Swapping residues in a nanobody against neutral protease 2 homolog MGYG_00813

The target is neutral protease 2 homolog MGYG_00813 from Arthroderma gypseum.

Target sequence: TSIDMQSCSNRQELQALTAALRASAQLSSMAAQAVQQNQEKYMEYFKDPQYAQTVQSRFQSVAQESSSTSGGGTTYHCTDLMNGCEQGVLAYTLPSQNEVFNCPIYYSDLPPLSNECHAQDQATTTLHELTHNPAVQEPFCEDNGYGYERATALSAEKAVQNADSYALFANGKFLPMSSMLVTQD

Starting nanobody, numbered sequentially along the chain: AVQLQASGGGFVQPGGSLRLSCAASGFTSGILIMGWFRQAPGKEREFVSYIFWRGGSTYYEDSVKGRFTISRDNSKNTVYLQMNSLRAEDTATYYCAADSYFSPDAEDYDYWGQGTQVTVSS

Predicted structure:
């Protein structure tokens, strides 16, 4: 992704986003391997082996996009430039423009990375938003269900196109990344 | 596992005030959000308010805005609901809940406390 340095003039926000992108890249890379290596978890989230290659490819594309702060096909903004931050919104994406925006509560209320299953953090929220971008992989993901219970209740066809299914599958228990576990708290 | 203990309910006249408390114990490091729900007899459980544990961001259901205030004391692992200007329609069992995941639709939390009764009557 390309970080928009104008919207990222706050050092703490820039550092949080940079760390989240790095963690997202590692989570996605490990998740791409897990599609083949942990078939029980794959079936729990995505239901049908016919989509395994599509799911693996999406994780690989997210990993590639998230591995750079000055390249790729997406633009990542630290702040709400398009007035998409309603109360309760952590981040949002404009798929037609391949642009992602973080909201104030992304920084104030999410931990950088959680070690708990089904938990929410900055890294997996950034992973989630990147799946909404056609530049990452077409067709881009939608929001068919949030959270573990709704995401795992989806049909295979809905799950393969569900942003949160990718974020939850790639949960931080794949990571022994001490440098990305450092918080600003 | 997280255990939640709600307290502070009681009987109050219309226009009065009560303060509910919800103490969290057990494995609390995974808590992202805590909230209050209420259920009147014969009705479905409804959302009242939530607060994020780390940054303290809050949200209120429209019918309680300006009357109810949610707050937290992280040193005591406790969330409070200050209820002012109480009305008969606020009569319900109030439940506190906690989750490691936030959904915009805010329907179900993973951990629930036992309810505390609030009765507003003349």
């Amino acid at each position: 992704t390309s970080i928009d340095m104008q919207s990222c003039s706050n050092r703490q926000e820039l550092q949080a986003l940079t760390a989240a992108l790095r963690a997202s890249a590692q989570l996605s890379s490990m998740a791409a391997q897990a599609v083949q290596q942990n078939q029980e978890k794959y079936m729990e989230y995505f239901k049908d082996p016919q989509y395994a290659q599509t799911v693996q490819s999406r994780f690989q594309s997210v990993a590639q996009e998230s591995s750079s702060t000055s390249g790729g096909g997406t633009t990542y903004h630290c702040t709400d430039l398009m007035n998409g931050c309603e109360q309760g919104v952590l981040a949002y994406t404009l798929p037609s423009q391949n642009e992602v925006f973080n909201c104030p509560i992304y920084y104030s209320d999410l931990p950088p990375l959680s070690n708990e299953c089904h938990a929410q953090d900055q890294a997996t929220t950034t992973l989630h938003e990147l799946t909404h971008n056609p530049a990452v992989q077409e067709p881009f993901c939608e929001d068919n269900g949030y959270g573990y219970e709704r995401a795992t209740a989806l049909s295979a066809e809905k799950a393969v196109q569900n942003a949160d299914s990718y974020a939850l599958f790639a949960n931080g228990k794949f990571l022994p990344m001490s440098s990305m576990l450092v918080t600003q708290d | 596992a997280v255990q939640l203990q709600a307290s502070g309910g009681g009987f109050v006249q219309p226009g009065g005030s009560l303060r509910l408390s919800c103490a969290a114990s057990g494995f609390t490091s995974g808590i992202l959000i805590m909230g209050w729900f209420r259920q009147a007899p014969g009705k479905e459980r409804e959302f009242v308010s939530y607060i994020f544990w780390r940054g303290g961001s809050t949200y209120y259901e429209d019918s309680v805005k300006g009357r109810f205030t949610i707050s937290r004391d992280n040193s005591k692992n406790t969330v409070y609901l200050q209820m002012n200007s109480l009305r008969a329609e606020d009569t319900a069992t109030y439940y506190c809940a906690a989750d490691s995941y936030f959904s915009p639709d805010a329907e179900d939390y993973d951990y629930w406390g036992q309810g505390t009764q609030v009765t507003v009557s003349s």

All the structures and binding outcomes here are computational predictions, not measurements.

1. We begin with R54L+S100K+D108E. In the nanobody's CDR2, R54 lies against target D109, L110 and P111; in CDR3, S100 makes a backbone hydrogen bond with target Q120, and D108 has no regular partner. The combination is predicted to be neutral, so the starting nanobody remains the parent, the design we build on. L54 loses target L110, K100 trades the backbone bond for a salt bridge with target E116, and E108 stays free. Gains and losses may cancel.

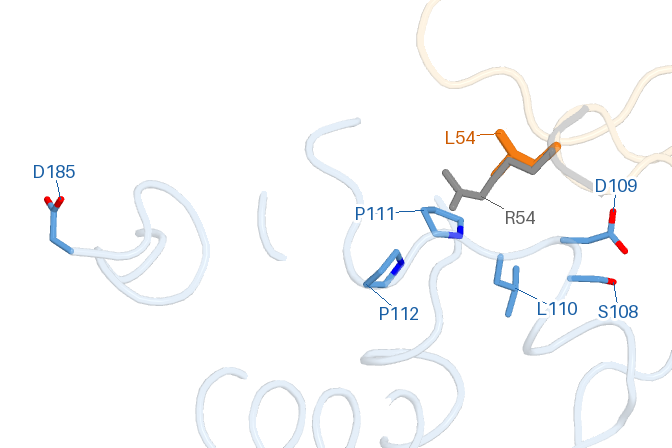
R54L, with the old side chain gray, the new one orange, and target residues including D109, L110 and P111 blue. Throughout, dashed lines are the polar contacts of just the one model drawn; some don't hold up in repeat predictions, and the text doesn't count them.

2. Next is R54L+E107D+D108E. R54 rests on the target's D109–P111 stretch, CDR3's E107 only grazes target R150, and D108 is unengaged. This design ranks higher and becomes the parent. E108 now meets target G147 and E149 and hydrogen-bonds to the backbone of Y148, E149 and R150. Exposed amides at the start of a helix suit a carboxylate, which probably explains the gain. E108 lacks these bonds in design 1, so its neighbours may matter.

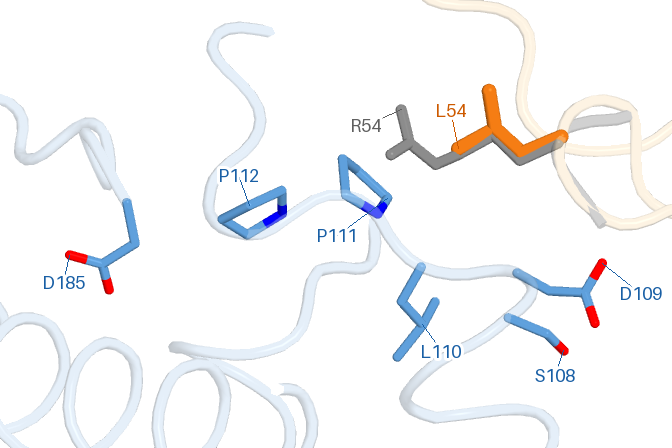
R54L beside target S108, D109, L110 and P111.

3. In G30Y+Y50R+F52N, CDR1's G30 brushes target E116, while in CDR2, Y50 brushes target G88 and F52 leans on target D109. Predicted binding is far weaker, and we keep the parent. The nanobody cannot be placed reliably, so no contacts tell us which swap is responsible.

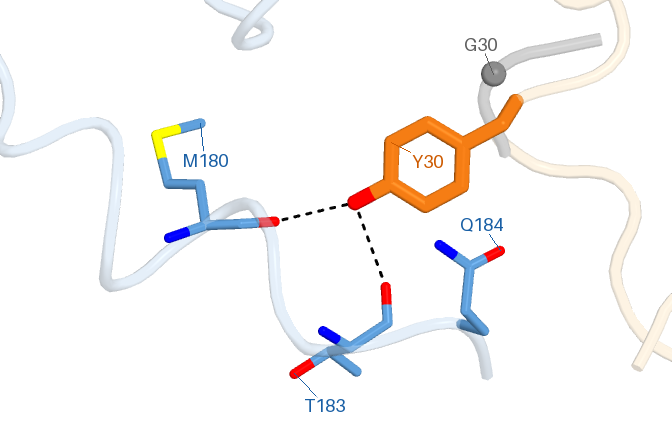
G30Y near target M180, T183 and Q184, with the parent superimposed on this design's pose.

4. Now take I31F+L54N+E108D. I31 in CDR1 has no lasting contact, L54 touches target D109 and P111, and E108 caps the target helix at Y148. The design ranks lower. F31 remains free, N54 only skims the target, and D108 exchanges the cap for a salt bridge with target R150. Aspartate may be too short to reach the backbone amides, although the loss at 54 could also contribute.

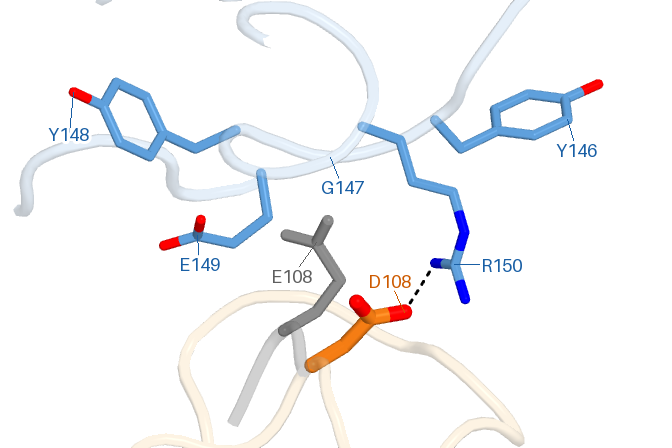
E108D alongside target Y146 through R150.

5. L54V alone changes the leucine lying against target D109 and P111. This design is predicted to bind far more weakly. With no dependable pose, we can only infer a reason: valine is shorter and branches next to the backbone, which may suit this loop less than leucine or arginine does.

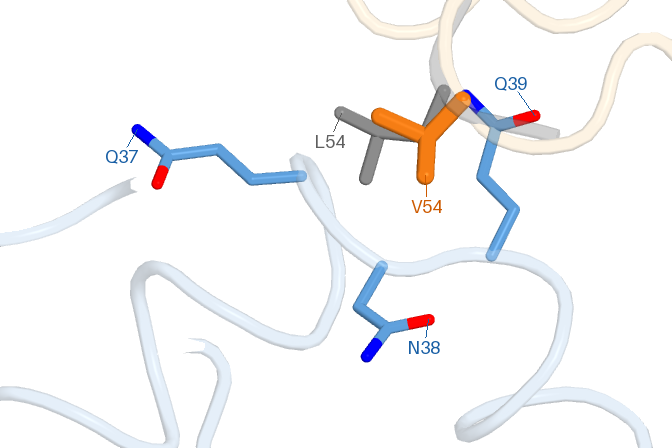
L54V near target Q37, N38 and Q39, with the parent overlaid on this design's pose.

6. S100K+F102V+P104K lies wholly in CDR3. S100 touches target A119, F102 touches target G88, both bond to target Q120 through their backbones, and P104 has no consistent contact. The modelled interface improves, and this is our new parent. Both backbone bonds survive, K100 also reaches target E116, V102 leaves G88, and K104 stays free. Lysine near an acid could help, as could less bulk at 102, but this design cannot separate them.

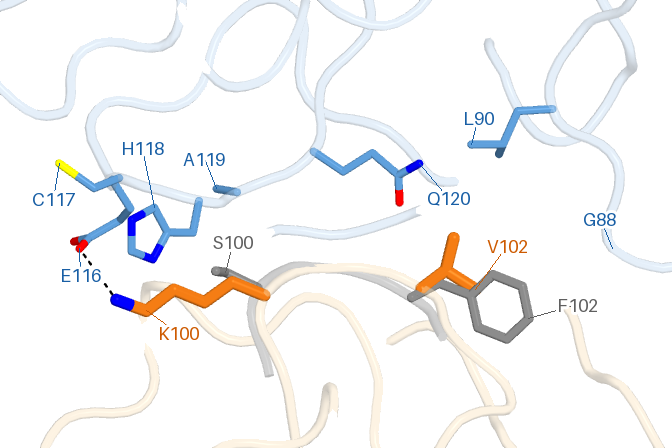
S100K and F102V with target G88, E116, A119 and Q120.

7. L54R+K100S+V102F restores three starting residues. L54 contacts target D109 and P111, K100 contacts target E116, A119 and Q120, and V102's backbone bonds to Q120. Predicted binding is weaker. R54 regains target L110 and F102 regains target G88, while S100 loses E116 and nanobody Y101 slips off target Y146. The loss plausibly comes from CDR3, since it mirrors design 6.

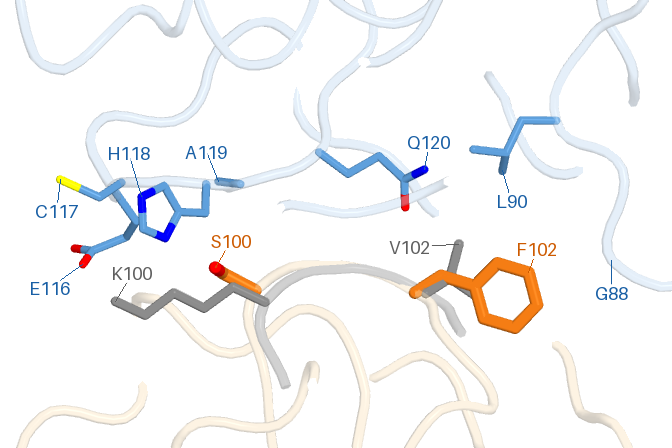
K100S and V102F with target G88, E116, A119 and Q120.

8. With K100S+K104P+E108N, we change the lysine beside target E116 and A119, the unengaged K104, and the glutamate capping the target helix. The modelled interface deteriorates. S100 no longer reaches E116, and N108 bonds only to the backbone of target Y146. A shorter, uncharged side chain is probably a poor substitute for the cap, though the other swaps may share the cost.

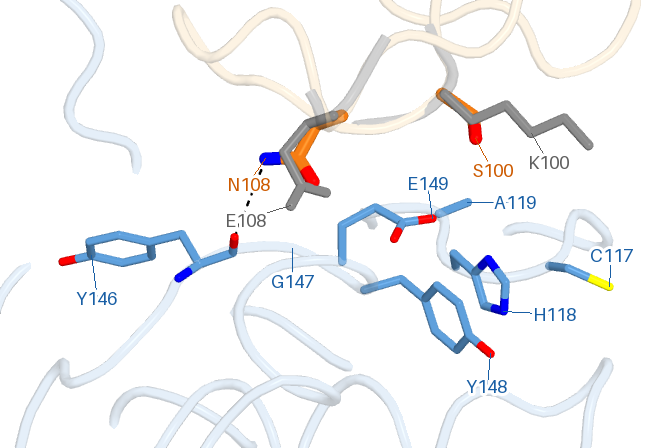
K100S and E108N with target C117 through A119 and Y146 through E149.

9. K100T changes only that lysine, which touches target E116 and A119 and pairs backbones with Q120. The ranking is essentially unchanged, and design 6 stays the parent. T100 loses E116 but keeps the other contacts. The lysine's charge therefore seems dispensable, and is unlikely to explain design 6 by itself.

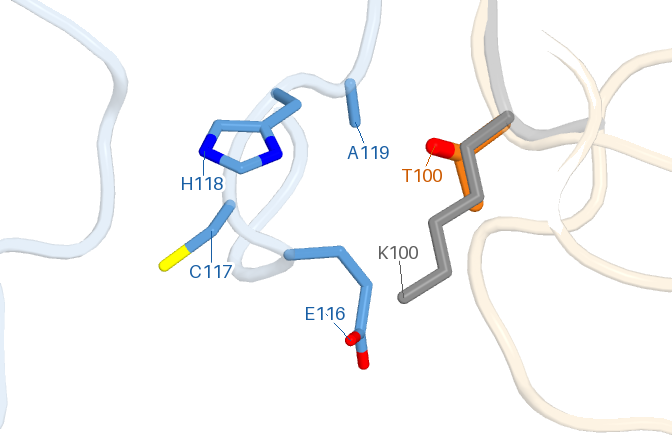
K100T beside target E116, C117, H118 and A119.

10. Consider G55K+G56K+D105W. Both CDR2 glycines bond through their backbones to target D109, G55 also bonds to target S108, and CDR3's D105 forms a salt bridge with target R150. The design ranks far lower, with no trustworthy pose. Lysines might look suited to an aspartate, but this turn may need glycine's conformational freedom, and tryptophan cannot form the salt bridge.

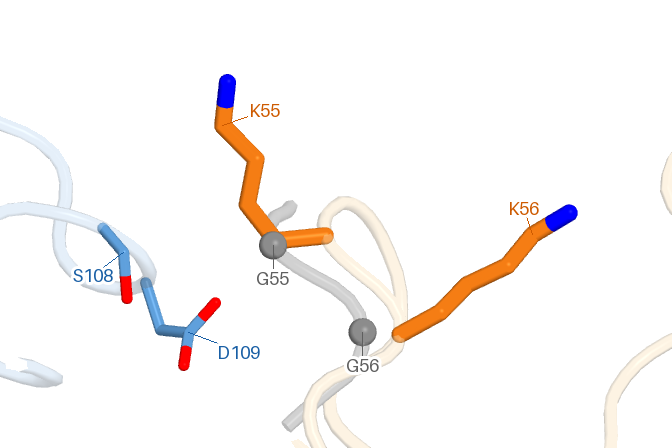
G55K and G56K with target S108 and D109.

11. F52N+L54M+Y59Q stays within CDR2, where F52 covers target I105 and D109, L54 meets target D109 and P111, and Y59 lies along target Q87 and G88. The set is predicted to be strongly deleterious. N52 and Q59 add hydrogen bonds to the target backbone, and M54 shifts to target L110 and P111, but nanobody G55 and G56 lose their bonds to D109. The original side chains probably help hold that turn in position.

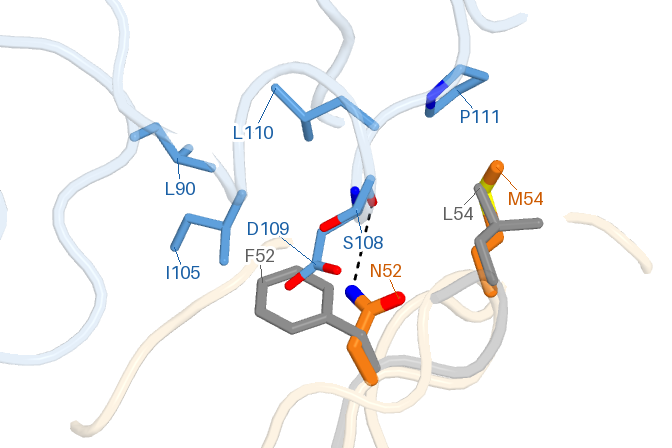
L54M and F52N with target I105, D109, L110 and P111.

12. G30R+F52R+L54H replaces a glycine on the fringe of target E116 and the hydrophobic pair over target I105, D109 and P111. Predicted binding is much weaker. The pose is too uncertain to read contacts from, but adding basic residues near target acids is evidently not enough.

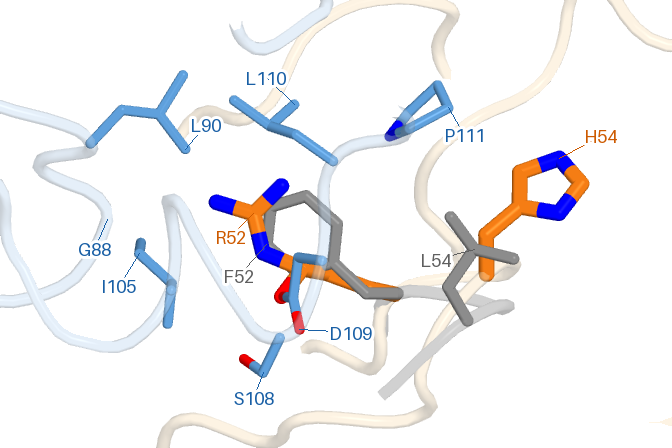
F52R and L54H with target I105, D109 and P111.

13. L54R alone puts arginine back where leucine touches target D109 and P111. The swap is predicted to be neutral and is not carried forward. R54 keeps both contacts and adds target L110, while nanobody Y101 loses target Y146. Arginine's long hydrocarbon stem can probably stand in for leucine, which points to CDR3 as the source of the changes in designs 2 and 7.

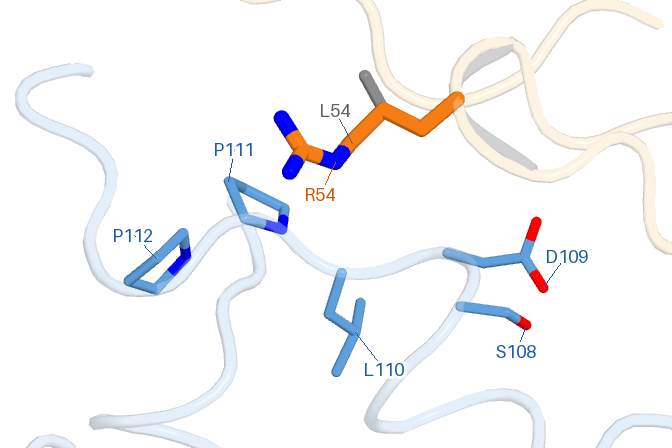
L54R beside target S108 through P112.

14. Next comes T58A+Y101F+E108V. The backbone of T58 in CDR2 bonds to target Q87; Y101 nestles among target Q120, Y146, G147 and L168 and hydrogen-bonds to D164; E108 supplies the helix cap. The modelled interface deteriorates sharply. The nanobody adopts another pose, with A58 free, F101 at target D143 and V108 at target N144. Removing the hydroxyl and the carboxylate together probably unmoors CDR3, though their separate contributions are unknown.

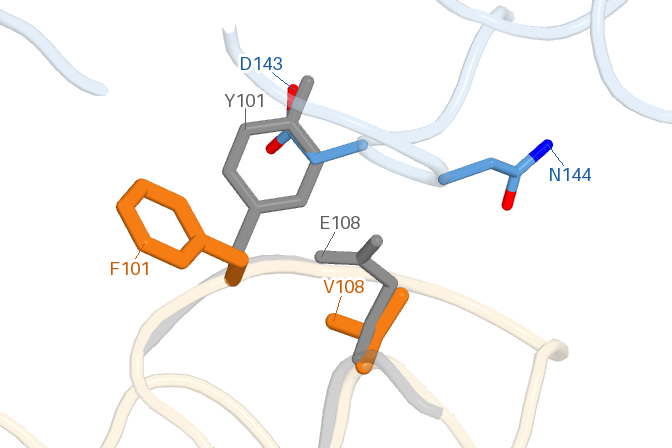
Y101F and E108V near target D143 and N144, with the parent superimposed on this design's pose.

15. G55H adds a side chain to the glycine whose backbone bonds to target S108 and D109. It ranks far below the parent. H55 still bonds to both, but nanobody L54 loses target D109 and P111, and G56 loses its bond to D109. The likely problem is distortion of the surrounding turn.

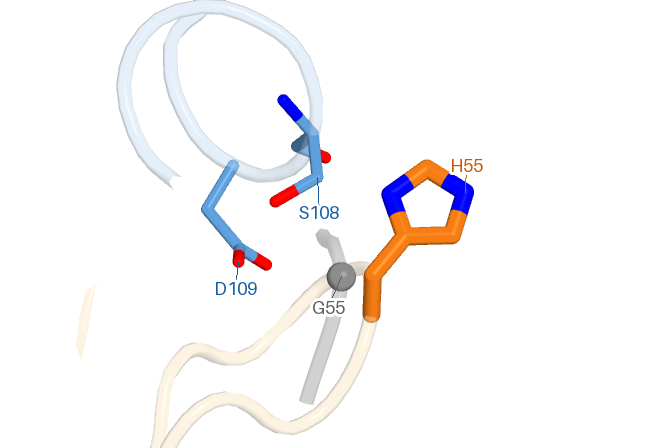
G55H beside target S108 and D109.

16. I33V trims a CDR1 residue that has no persistent contact with the target. The design is predicted to bind slightly more tightly and becomes the parent. V33 is equally unengaged, but nanobody K100 gains target H118, and Y101 bonds to the backbone of target G147. The effect is presumably indirect, and that bond alone cannot explain it, since it also appears in designs that do not improve.

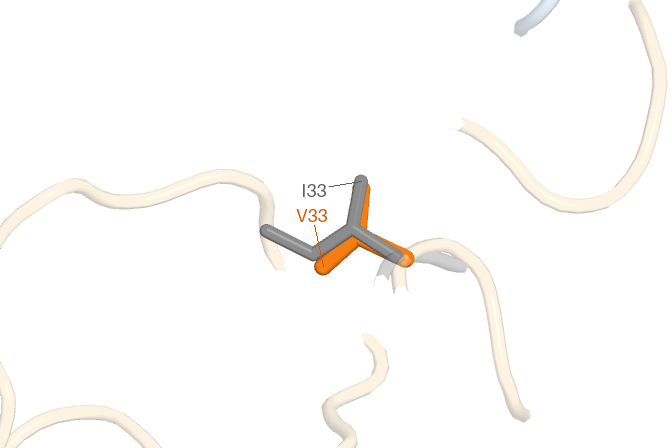
I33V, with no target residue near enough to be drawn.

17. S57R alters a CDR2 serine that hydrogen-bonds to target D109 through both backbone and side chain. Predicted binding is far weaker. R57 rests against target I105 and forms no salt bridge with D109, while nanobody L54, G55 and T58 lose contacts. A small hydroxyl seems to fit where a long cation displaces the loop.

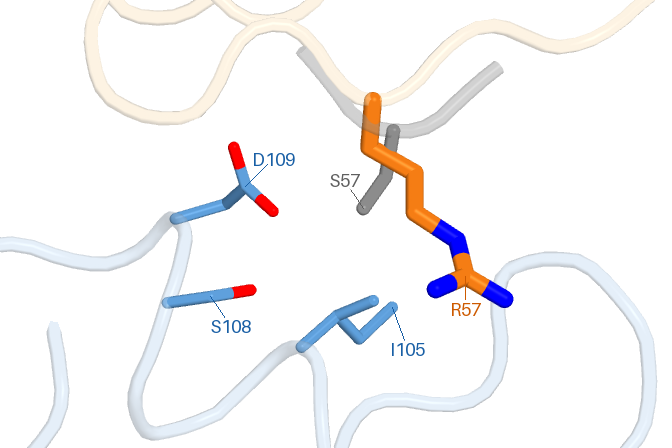
S57R with target I105, S108 and D109.

18. V102L enlarges a residue whose only regular contact is a backbone bond to target Q120. The swap is predicted to be deleterious. That bond persists, and nanobody D107 gains a salt bridge with target R150, but CDR2 loses contacts with target S108, Q87 and G88. Extra bulk may shift how the nanobody sits, which would also fit the phenylalanine results in designs 6 and 7.

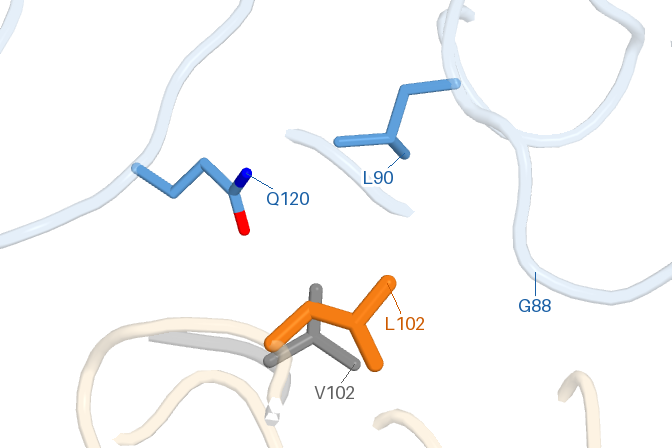
V102L with target G88, L90 and Q120.

19. In G56R+Y101Q+V102T, the backbones of G56 and V102 bond to target D109 and Q120 respectively, and Y101 fills the site beside target Y146, G147, D164 and L168. The design ranks much lower. R56 and T102 keep their backbone bonds, and T102 adds another bond to Q120. Q101 bonds to the backbone of target Y148 but loses Y146, D164 and L168. Losing the tyrosine is a plausible cause, although CDR2 also sheds contacts.

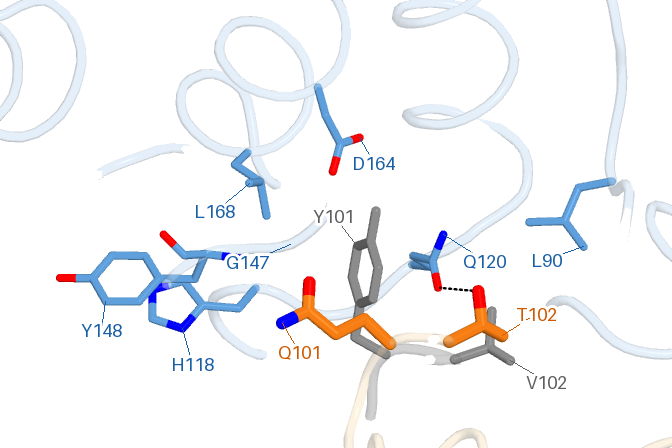
Y101Q and V102T with target Q120, G147, Y148, D164 and L168.

The best overall is design 16, carrying I33V+R54L+S100K+F102V+P104K+E107D+D108E. It ranks far higher than the starting nanobody, and its interface is predicted with confidence.

Final sequence: AVQLQASGGGFVQPGGSLRLSCAASGFTSGILVMGWFRQAPGKEREFVSYIFWLGGSTYYEDSVKGRFTISRDNSKNTVYLQMNSLRAEDTATYYCAADKYVSKDADEYDYWGQGTQVTVSS

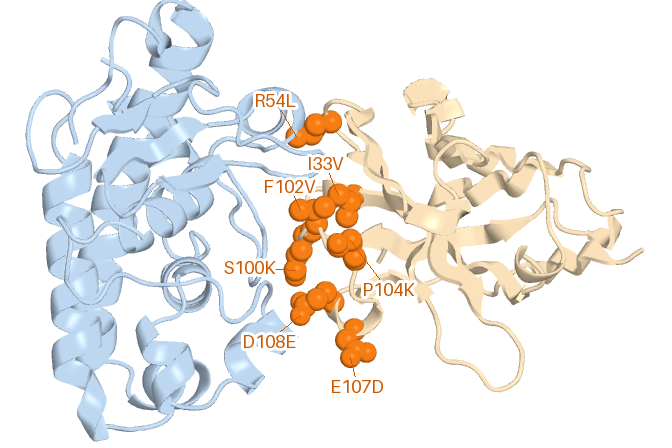
The whole final complex, with the target pale blue, the nanobody pale orange, and side chains that differ from the start as orange spheres.

So what does this target want from a binder? In CDR2, the predictions favor a compact turn around target D109: glycines at 55 and 56, serine at 57, and leucine or arginine at 54 against target P111. They also favor keeping the aromatic F52 against target D109 and Y59 along target Q87 and G88, though these, like G56, are changed only in combinations.

In CDR3, the predictions favor tyrosine at 101 to reach target D164, glutamate at 108 to cap the helix at target Y148, and aspartate at 105 opposite target R150, again on the evidence of combined swaps. Positions 100 and 102 hold target Q120 through their backbones, with lysine or threonine acceptable at 100 and a compact valine preferred at 102.

The predictions disfavor valine at 54, bulky residues at 55 or 57, leucine at 102, and combinations that remove the tyrosine at 101 or the cap at 108. In these models, a new salt bridge or hydrogen bond seldom makes up for disturbing the backbone bonds already in place.